The target is the ascorbate-specific PTS system EIIA component from Gammaproteobacteria.

Target sequence: MITEKHVALNIATDSPQDAICQVGQLMVNNGLVEPSYIEGMLHIYEEFGPYWVLTHGLAMPHARPEDGAIESGFVIMTLEQPLNFGHEEHDPVSIVIGMSATDQNKHIENIQQLTQVLNNKQKINMIMQAKEYPEVIEIMNR

Starting minibinder: MSEEERELVKRLKKIIAENFPQARELLERAPDSDIAKLISMAIMLEEEVREEALELARKIVKLRQ

The two are predicted to dock like this:
Amino acid sequence: MITEKHVALNIATDSPQDAICQVGQLMVNNGLVEPSYIEGMLHIYEEFGPYWVLTHGLAMPHARPEDGAIESGFVIMTLEQPLNFGHEEHDPVSIVIGMSATDQNKHIENIQQLTQVLNNKQKINMIMQAKEYPEVIEIMNR
Amino acid sequence: MSEEERELVKRLKKIIAENFPQARELLERAPDSDIAKLISMAIMLEEEVREEALELARKIVKLRQ
Repeated sequence: MITEKHVALNIATDSPQDAICQVGQLMVNNGLVEPSYIEGMLHIYEEFGPYWVLTHGLAMPHARPEDGAIESGFVIMTLEQPLNFGHEEHDPVSIVIGMSATDQNKHIENIQQLTQVLNNKQKINMIMQAKEYPEVIEIMNR
Repeated sequence: MSEEERELVKRLKKIIAENFPQARELLERAPDSDIAKLISMAIMLEEEVREEALELARKIVKLRQ
């Protein structure tokens, strides 16, 4: 279940690396990952580029379980200014969802929970425009 | 999509399907061009097979650049 501590809105960021660090710190603060997970996400971004920009405006950074996954789940961060991650089709990004999964089954569970939102353009737009965390929580739980 | 890219995608999907069976349905629904889902599933593979899968993914990414 997503609570207010899993949501950060209108975050100022200057680069994809900074965005990954900030969403990763939110995950650390929520006990989802160890700090080393942030380095794992950065390495994958450096190696593969913006592979986790899954749809227009939405990035879902994650790393390997052994990089420091503690609990499975995700956090939601929206950006004050849209950011180019380098994806030819889906940039700019306004929503960054950090995902942690301790194993394959949990990874699929995360994707299933997020698919209800990701396949609904209206919900994505509502999250992009949300100004307070209760709005995001309500959209995610509908 | 080039013939080379299509072959790499097929090989990568095969490795994922064999070593991450829960992802099979997701992979069947995904267009062959959707490298993001392939990489997401590949990083969850056991370390022994993950390096092979990610090397294929790296080649696919380079072909698209």

Every structure here, like every gain, loss or neutral effect, is a computational estimate rather than a measurement.

The first trial changes the binder's M to R at position 41, in helix 3, where the methionine rests against the target's H107 and I111. Predicted affinity falls, so the starting design remains the current lead. The arginine only grazes I111, and the binder's S40 loses its backbone hydrogen bond to H107. A charged side chain probably suits this partly greasy patch poorly.

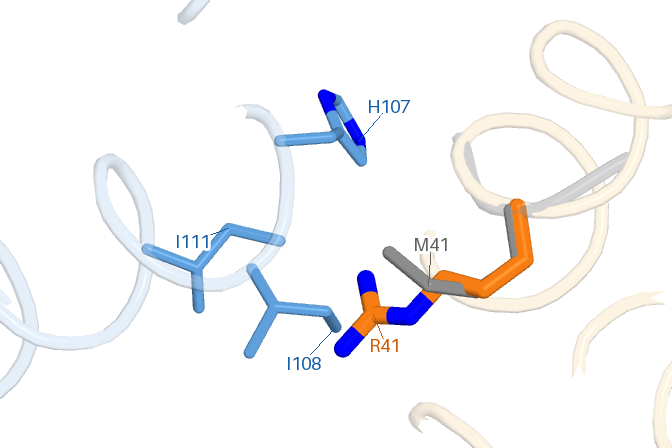
M to R at position 41, with the old side chain in gray, the new one in orange, and target residues H107, I108 and I111 in blue. Here and below, any dashes link polar atoms that lie close in one sampled model; a bond that most other predictions lack is treated as absent in the text.

Next comes R to D at position 58, in helix 4. The arginine lies against the target's E47 and F48 and forms a salt bridge with E47. The modelled interaction gets weaker, and the edit is dropped. Aspartate puts a negative charge beside E47, likely turning attraction into repulsion.

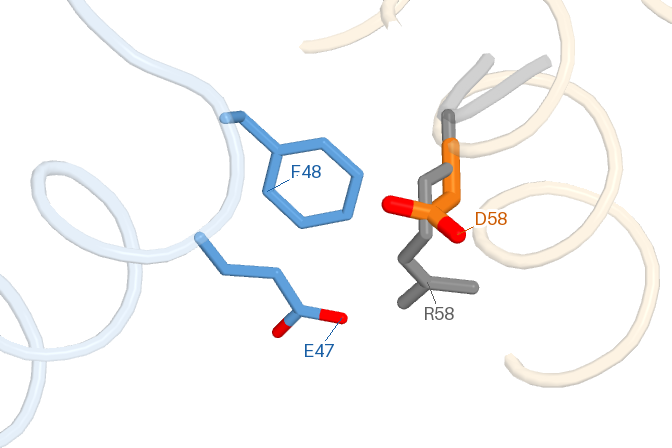
R to D at position 58, beside target residues E47 and F48.

In a binder loop, F20 leans on the target's Q104 and I108. Changing F to H at position 20 is predicted to be strongly deleterious. No reliable bound structure emerges, so the new contacts are unknown, though histidine may be too polar to replace the phenyl ring.

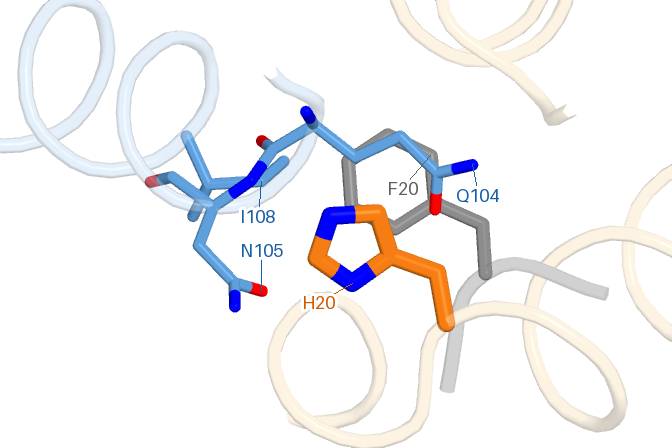
F to H at position 20, with target residues Q104, N105 and I108.

F to D at position 20 replaces the same ring against the target's Q104 and I108. Predicted affinity falls sharply, and F20 stays. Again the binder cannot be placed with confidence. A short, charged side chain is plausibly a poor partner for the nonpolar I108.

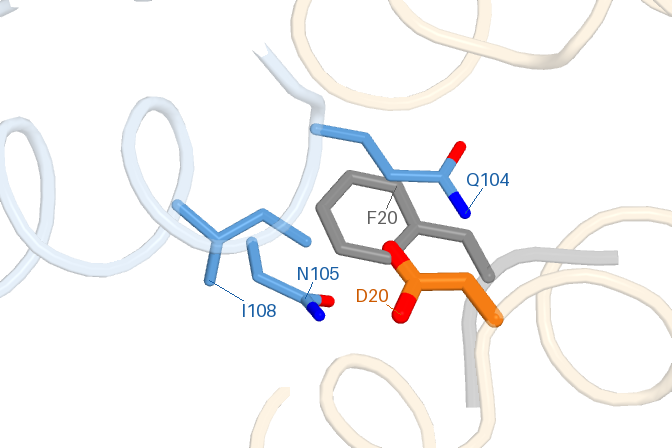
F to D at position 20, near target residues Q104, N105 and I108.

The next edit is S to P at position 40, in helix 3. The serine hydrogen-bonds to the target's H62 and H107, and its backbone also bonds to H107. This edit is predicted to destabilize the complex and is set aside. Proline keeps the backbone bond and touches the target's I111, but it has no hydroxyl for the other bonds and may also strain the helix.

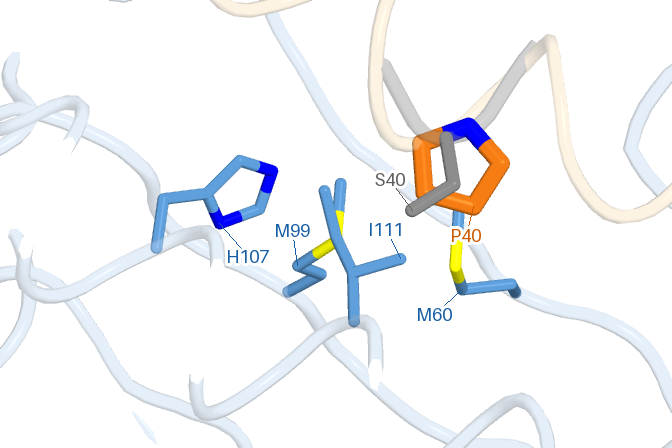
S to P at position 40, with the old binder overlaid on the new pose, near target residues M60, M99, H107 and I111.

Back in the loop, F to L at position 20 puts a branched side chain where the ring meets the target's Q104 and I108. The modelled interaction gets weaker, so the current lead stands. Leucine touches both residues, and the binder's Q22 and L26 now reach the target's I108 and Q112, respectively. However, binder N19 loses its backbone hydrogen bond to Q104, and binder M44 leaves target D103. The ring's shape seems to matter along with its hydrophobicity.

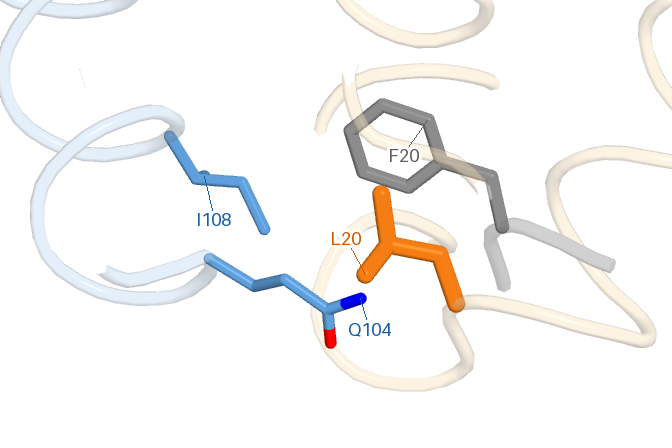
F to L at position 20, with target residues Q104 and I108.

One trial pairs I to N at position 43, in helix 3, with A to Y at position 57, in helix 4. The isoleucine contacts the target's I44, A63 and R64, while the alanine just brushes its F48. Predicted affinity falls, and neither edit is kept. Asparagine hydrogen-bonds to R64 but gives up I44 and A63, while tyrosine settles against F48. Binder S40 also loses its backbone bond to target H107, and binder M44 its contact with target A101. Lost nonpolar packing could be responsible, but the edits cannot be judged separately.

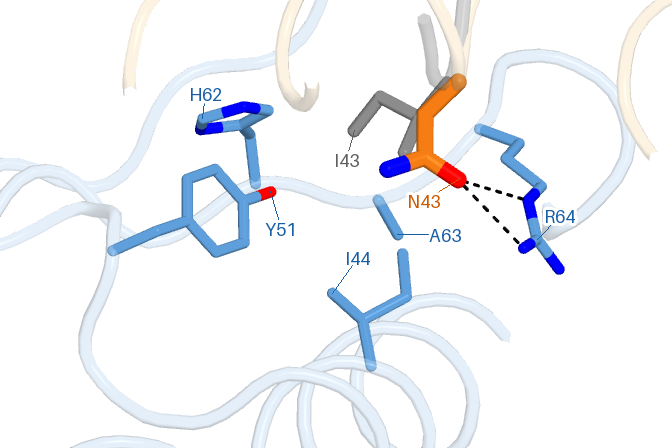
I to N at position 43, among target residues I44, A63 and R64.

Another pair is M to Y at position 41 and M to F at position 44, both in helix 3. M41 touches the target's H107 and I111, while M44 sits among its P65, A101, D103, Q104 and H107, with a backbone hydrogen bond to Q104. The combination is predicted to be neutral and is not adopted. Phenylalanine preserves the contacts at 44, but tyrosine only skims the target's I108 and I111, and binder S40 loses its backbone bond to H107. Both edits might be harmless, or they might cancel.

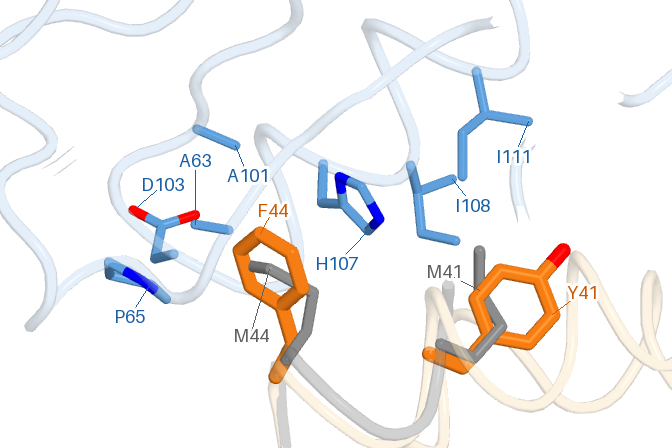
M to Y at position 41 and M to F at position 44, with target residues P65, A101, H107, I108 and I111.

M to F at position 44 is then tried alone, in the same site between the target's P65 and H107. Predicted affinity rises, and this design becomes the current lead. The contact partners are unchanged and do not explain the gain, though a larger, stiffer ring may fill the space better. The comparison suggests that tyrosine at 41 offsets this benefit in the previous trial.

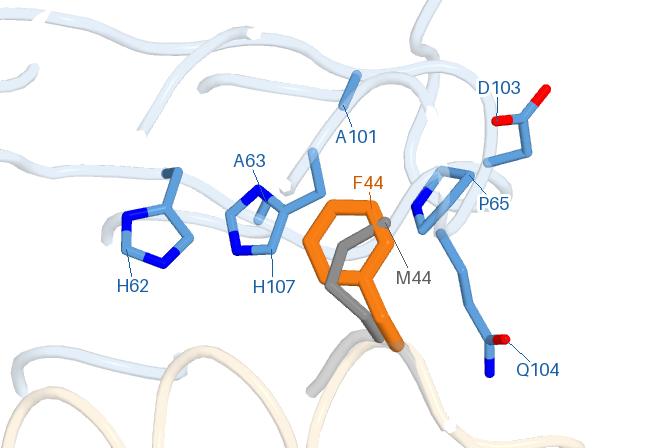
M to F at position 44, among target residues P65, A101, D103, Q104 and H107.

The following trial combines F to N at position 20 with the reversal, F to M at position 44. In the current lead, F20 touches the target's Q104, H107 and I108, and F44 occupies the site just described. The modelled interaction gets much weaker, so both phenylalanines stay. Asparagine hydrogen-bonds to Q104 but leaves H107 and I108, while methionine lacks the contact with target D103 and the backbone bond to Q104. Binder residues N19, M41 and I43 lose contacts too. Undoing a predicted gain probably adds to the cost of losing the ring at 20.

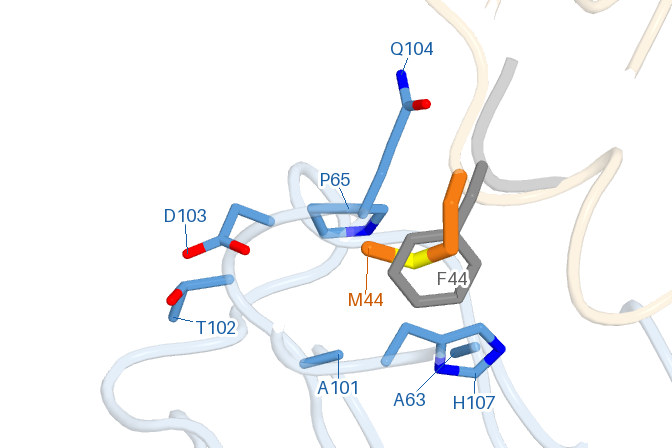
F to M at position 44, with target residues P65, A101, D103, Q104 and H107.

S to T at position 40 adds a methyl group to the serine that hydrogen-bonds to the target's H62 and H107. The edit is predicted to be deleterious and is discarded. Threonine touches both histidines but bonds only through its backbone, to H107, while binder I43 shifts from target A63 to R64. The methyl may keep the hydroxyl from lining up.

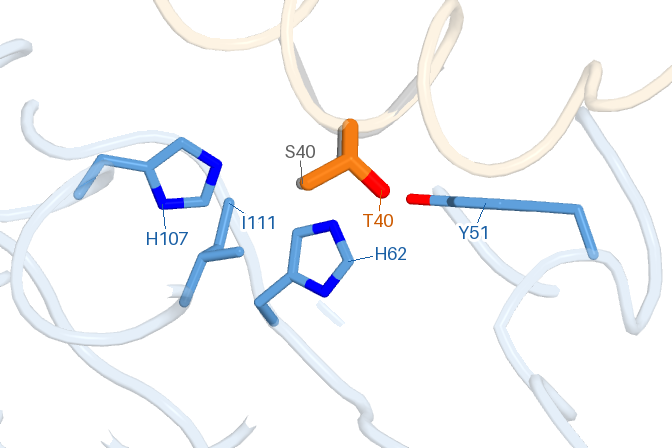
S to T at position 40, beside target residues H62 and H107.

In helix 4, the binder's V61 rests on the target's Y51. With V to I at position 61, predicted affinity is essentially unchanged, and valine is retained. Isoleucine touches the target's F48 instead, while binder R58 loses its packing against target E47. Trading one aromatic neighbor for another appears to gain little.

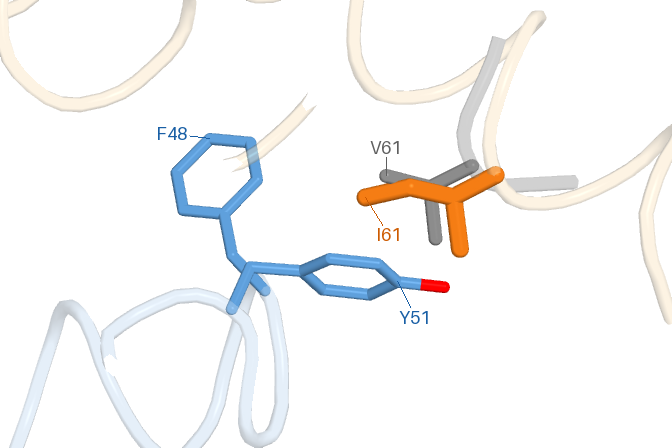
V to I at position 61, with target residues F48 and Y51.

I to V at position 35 shortens a helix 3 residue that also touches the target's Y51. This is predicted to be neutral, leaving the current lead in place. Valine makes no consistent contact with the target, which suggests that the isoleucine's contact contributes little.

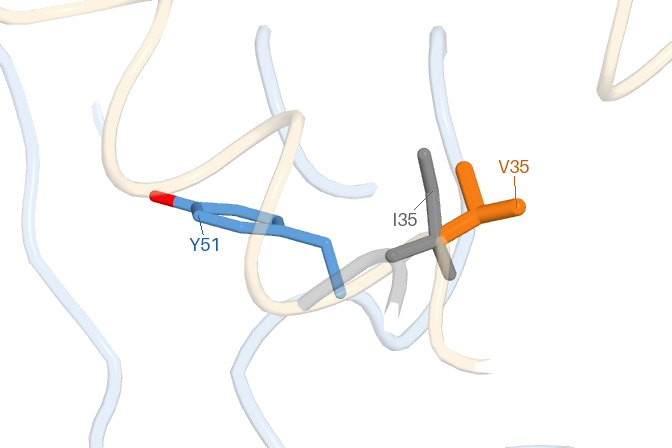
I to V at position 35, near target residue Y51.

Next, N to H at position 19, in helix 1, accompanies I to L at position 43. The asparagine's backbone bonds to the target's Q104, and the isoleucine lies against its I44 and A63. The pair is predicted to stabilize the complex, and both edits join the current lead. Histidine keeps the backbone bond, while leucine holds I44 and A63 and also reaches the target's R64. That extra packing may help, but neither edit is tested alone.

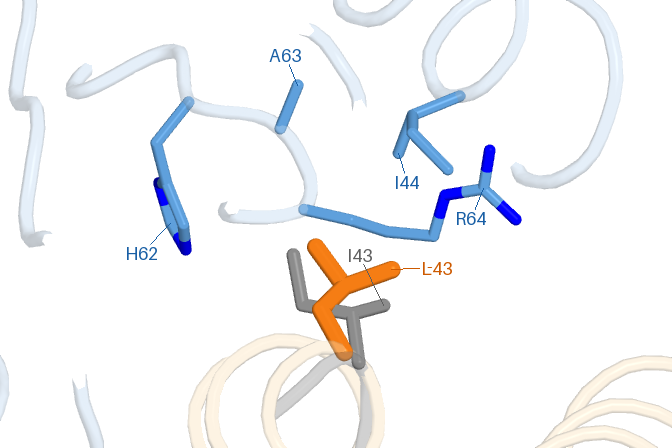
I to L at position 43, among target residues I44, H62, A63 and R64.

S to L at position 40 puts a larger, nonpolar side chain in place of the serine bonded to the target's H62 and H107. Predicted affinity falls, and serine stays. Leucine reaches the target's M60, H62, H107 and I111 and makes a backbone bond to H107. Binder F20 and M41 gain contacts, though binder L43 loses target A63. The added packing apparently cannot make up for serine's small size and hydroxyl.

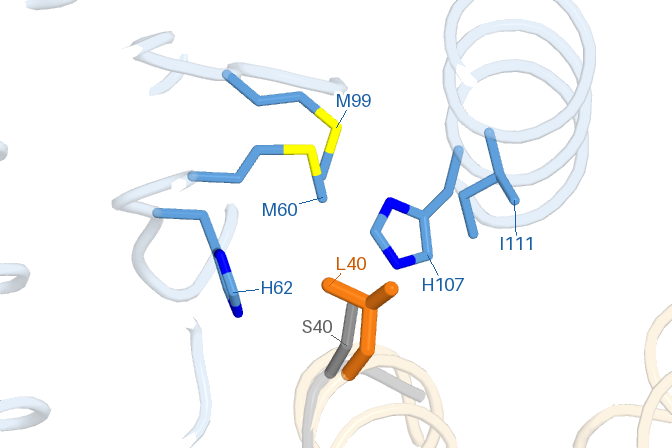
S to L at position 40, with target residues M60, H62, H107 and I111.

One turn back along helix 3, the binder's A36 touches only the target's Y51. With A to F at position 36, the modelled interaction gets stronger, and the edit is carried forward. The ring spreads across the target's Y51, W52, L54, M60 and H62, probably filling a largely hydrophobic hollow that alanine leaves open. Nearby, binder M41 moves from target H107 to I108, and binder L43 leaves target A63.

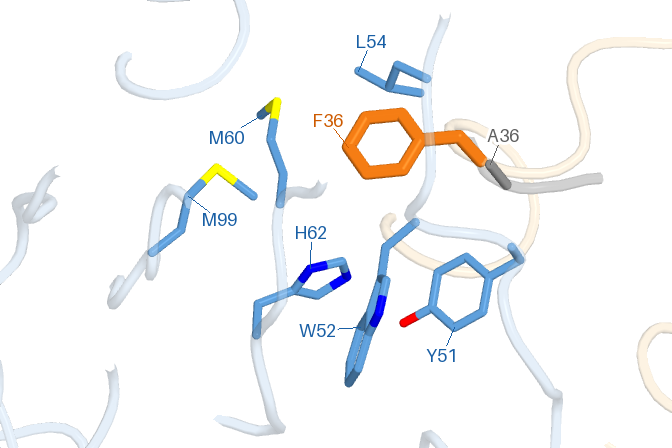
A to F at position 36, among target residues Y51, W52, L54, M60 and H62.

F to E at position 20 is tried together with R to A at position 58. The phenylalanine contacts the target's Q104 and I108, while the arginine forms a salt bridge with its E47 and rests on its F48. The pair is predicted to destabilize the complex and is not kept. Glutamate retains only Q104, alanine hardly reaches F48, and the salt bridge disappears. Binder H19 and F44 lose their backbone bonds to Q104, although binder M41 gains one. Either edit, or both, could account for the decline.

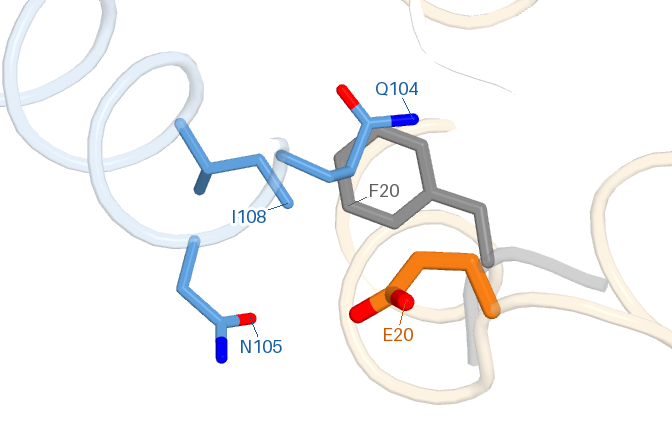
F to E at position 20, near target residues Q104, N105 and I108.

The best design overall carries N to H at position 19, A to F at position 36, I to L at position 43 and M to F at position 44. Its predicted interaction is far stronger than the starting design's, and its interface is modelled with confidence.

Final sequence: MSEEERELVKRLKKIIAEHFPQARELLERAPDSDIFKLISMALFLEEEVREEALELARKIVKLRQ

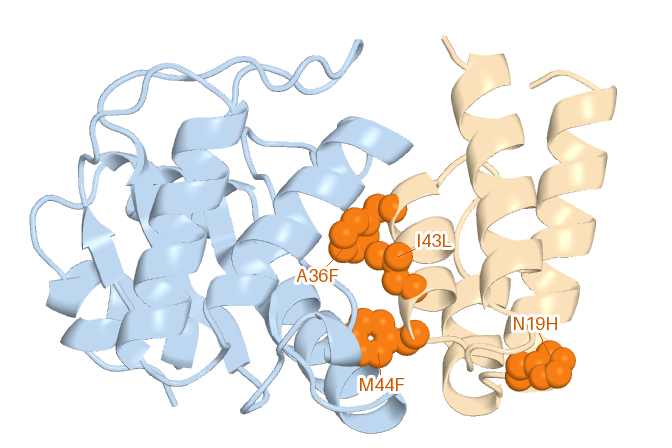
The whole final complex, with the target in pale blue, the binder in pale orange, and side chains that differ from the start as orange spheres.

Against this target, the predictions favor a binder built around a largely hydrophobic face of helix 3. Phenylalanine at 36 covers the target's patch around Y51, W52 and M60, and phenylalanine at 44 fits between its P65 and H107. Leucine at 43, introduced alongside histidine at 19, meets the target's I44 and R64, and methionine at 41 lies against its I108 and I111. Position 40 favors serine over proline, threonine or leucine, perhaps for its size as much as its hydroxyl, since only its backbone bond to target H107 appears in the final model.

Outside that helix, the predictions favor phenylalanine at 20 against the target's Q104 and I108, and a positively charged arginine at 58 opposite its E47. Conservative swaps at 35 and 61 make little difference. The changes they argue against are polar, charged or smaller replacements at 20, an acid at 58, arginine and probably tyrosine at 41, and possibly a polar side chain at 43.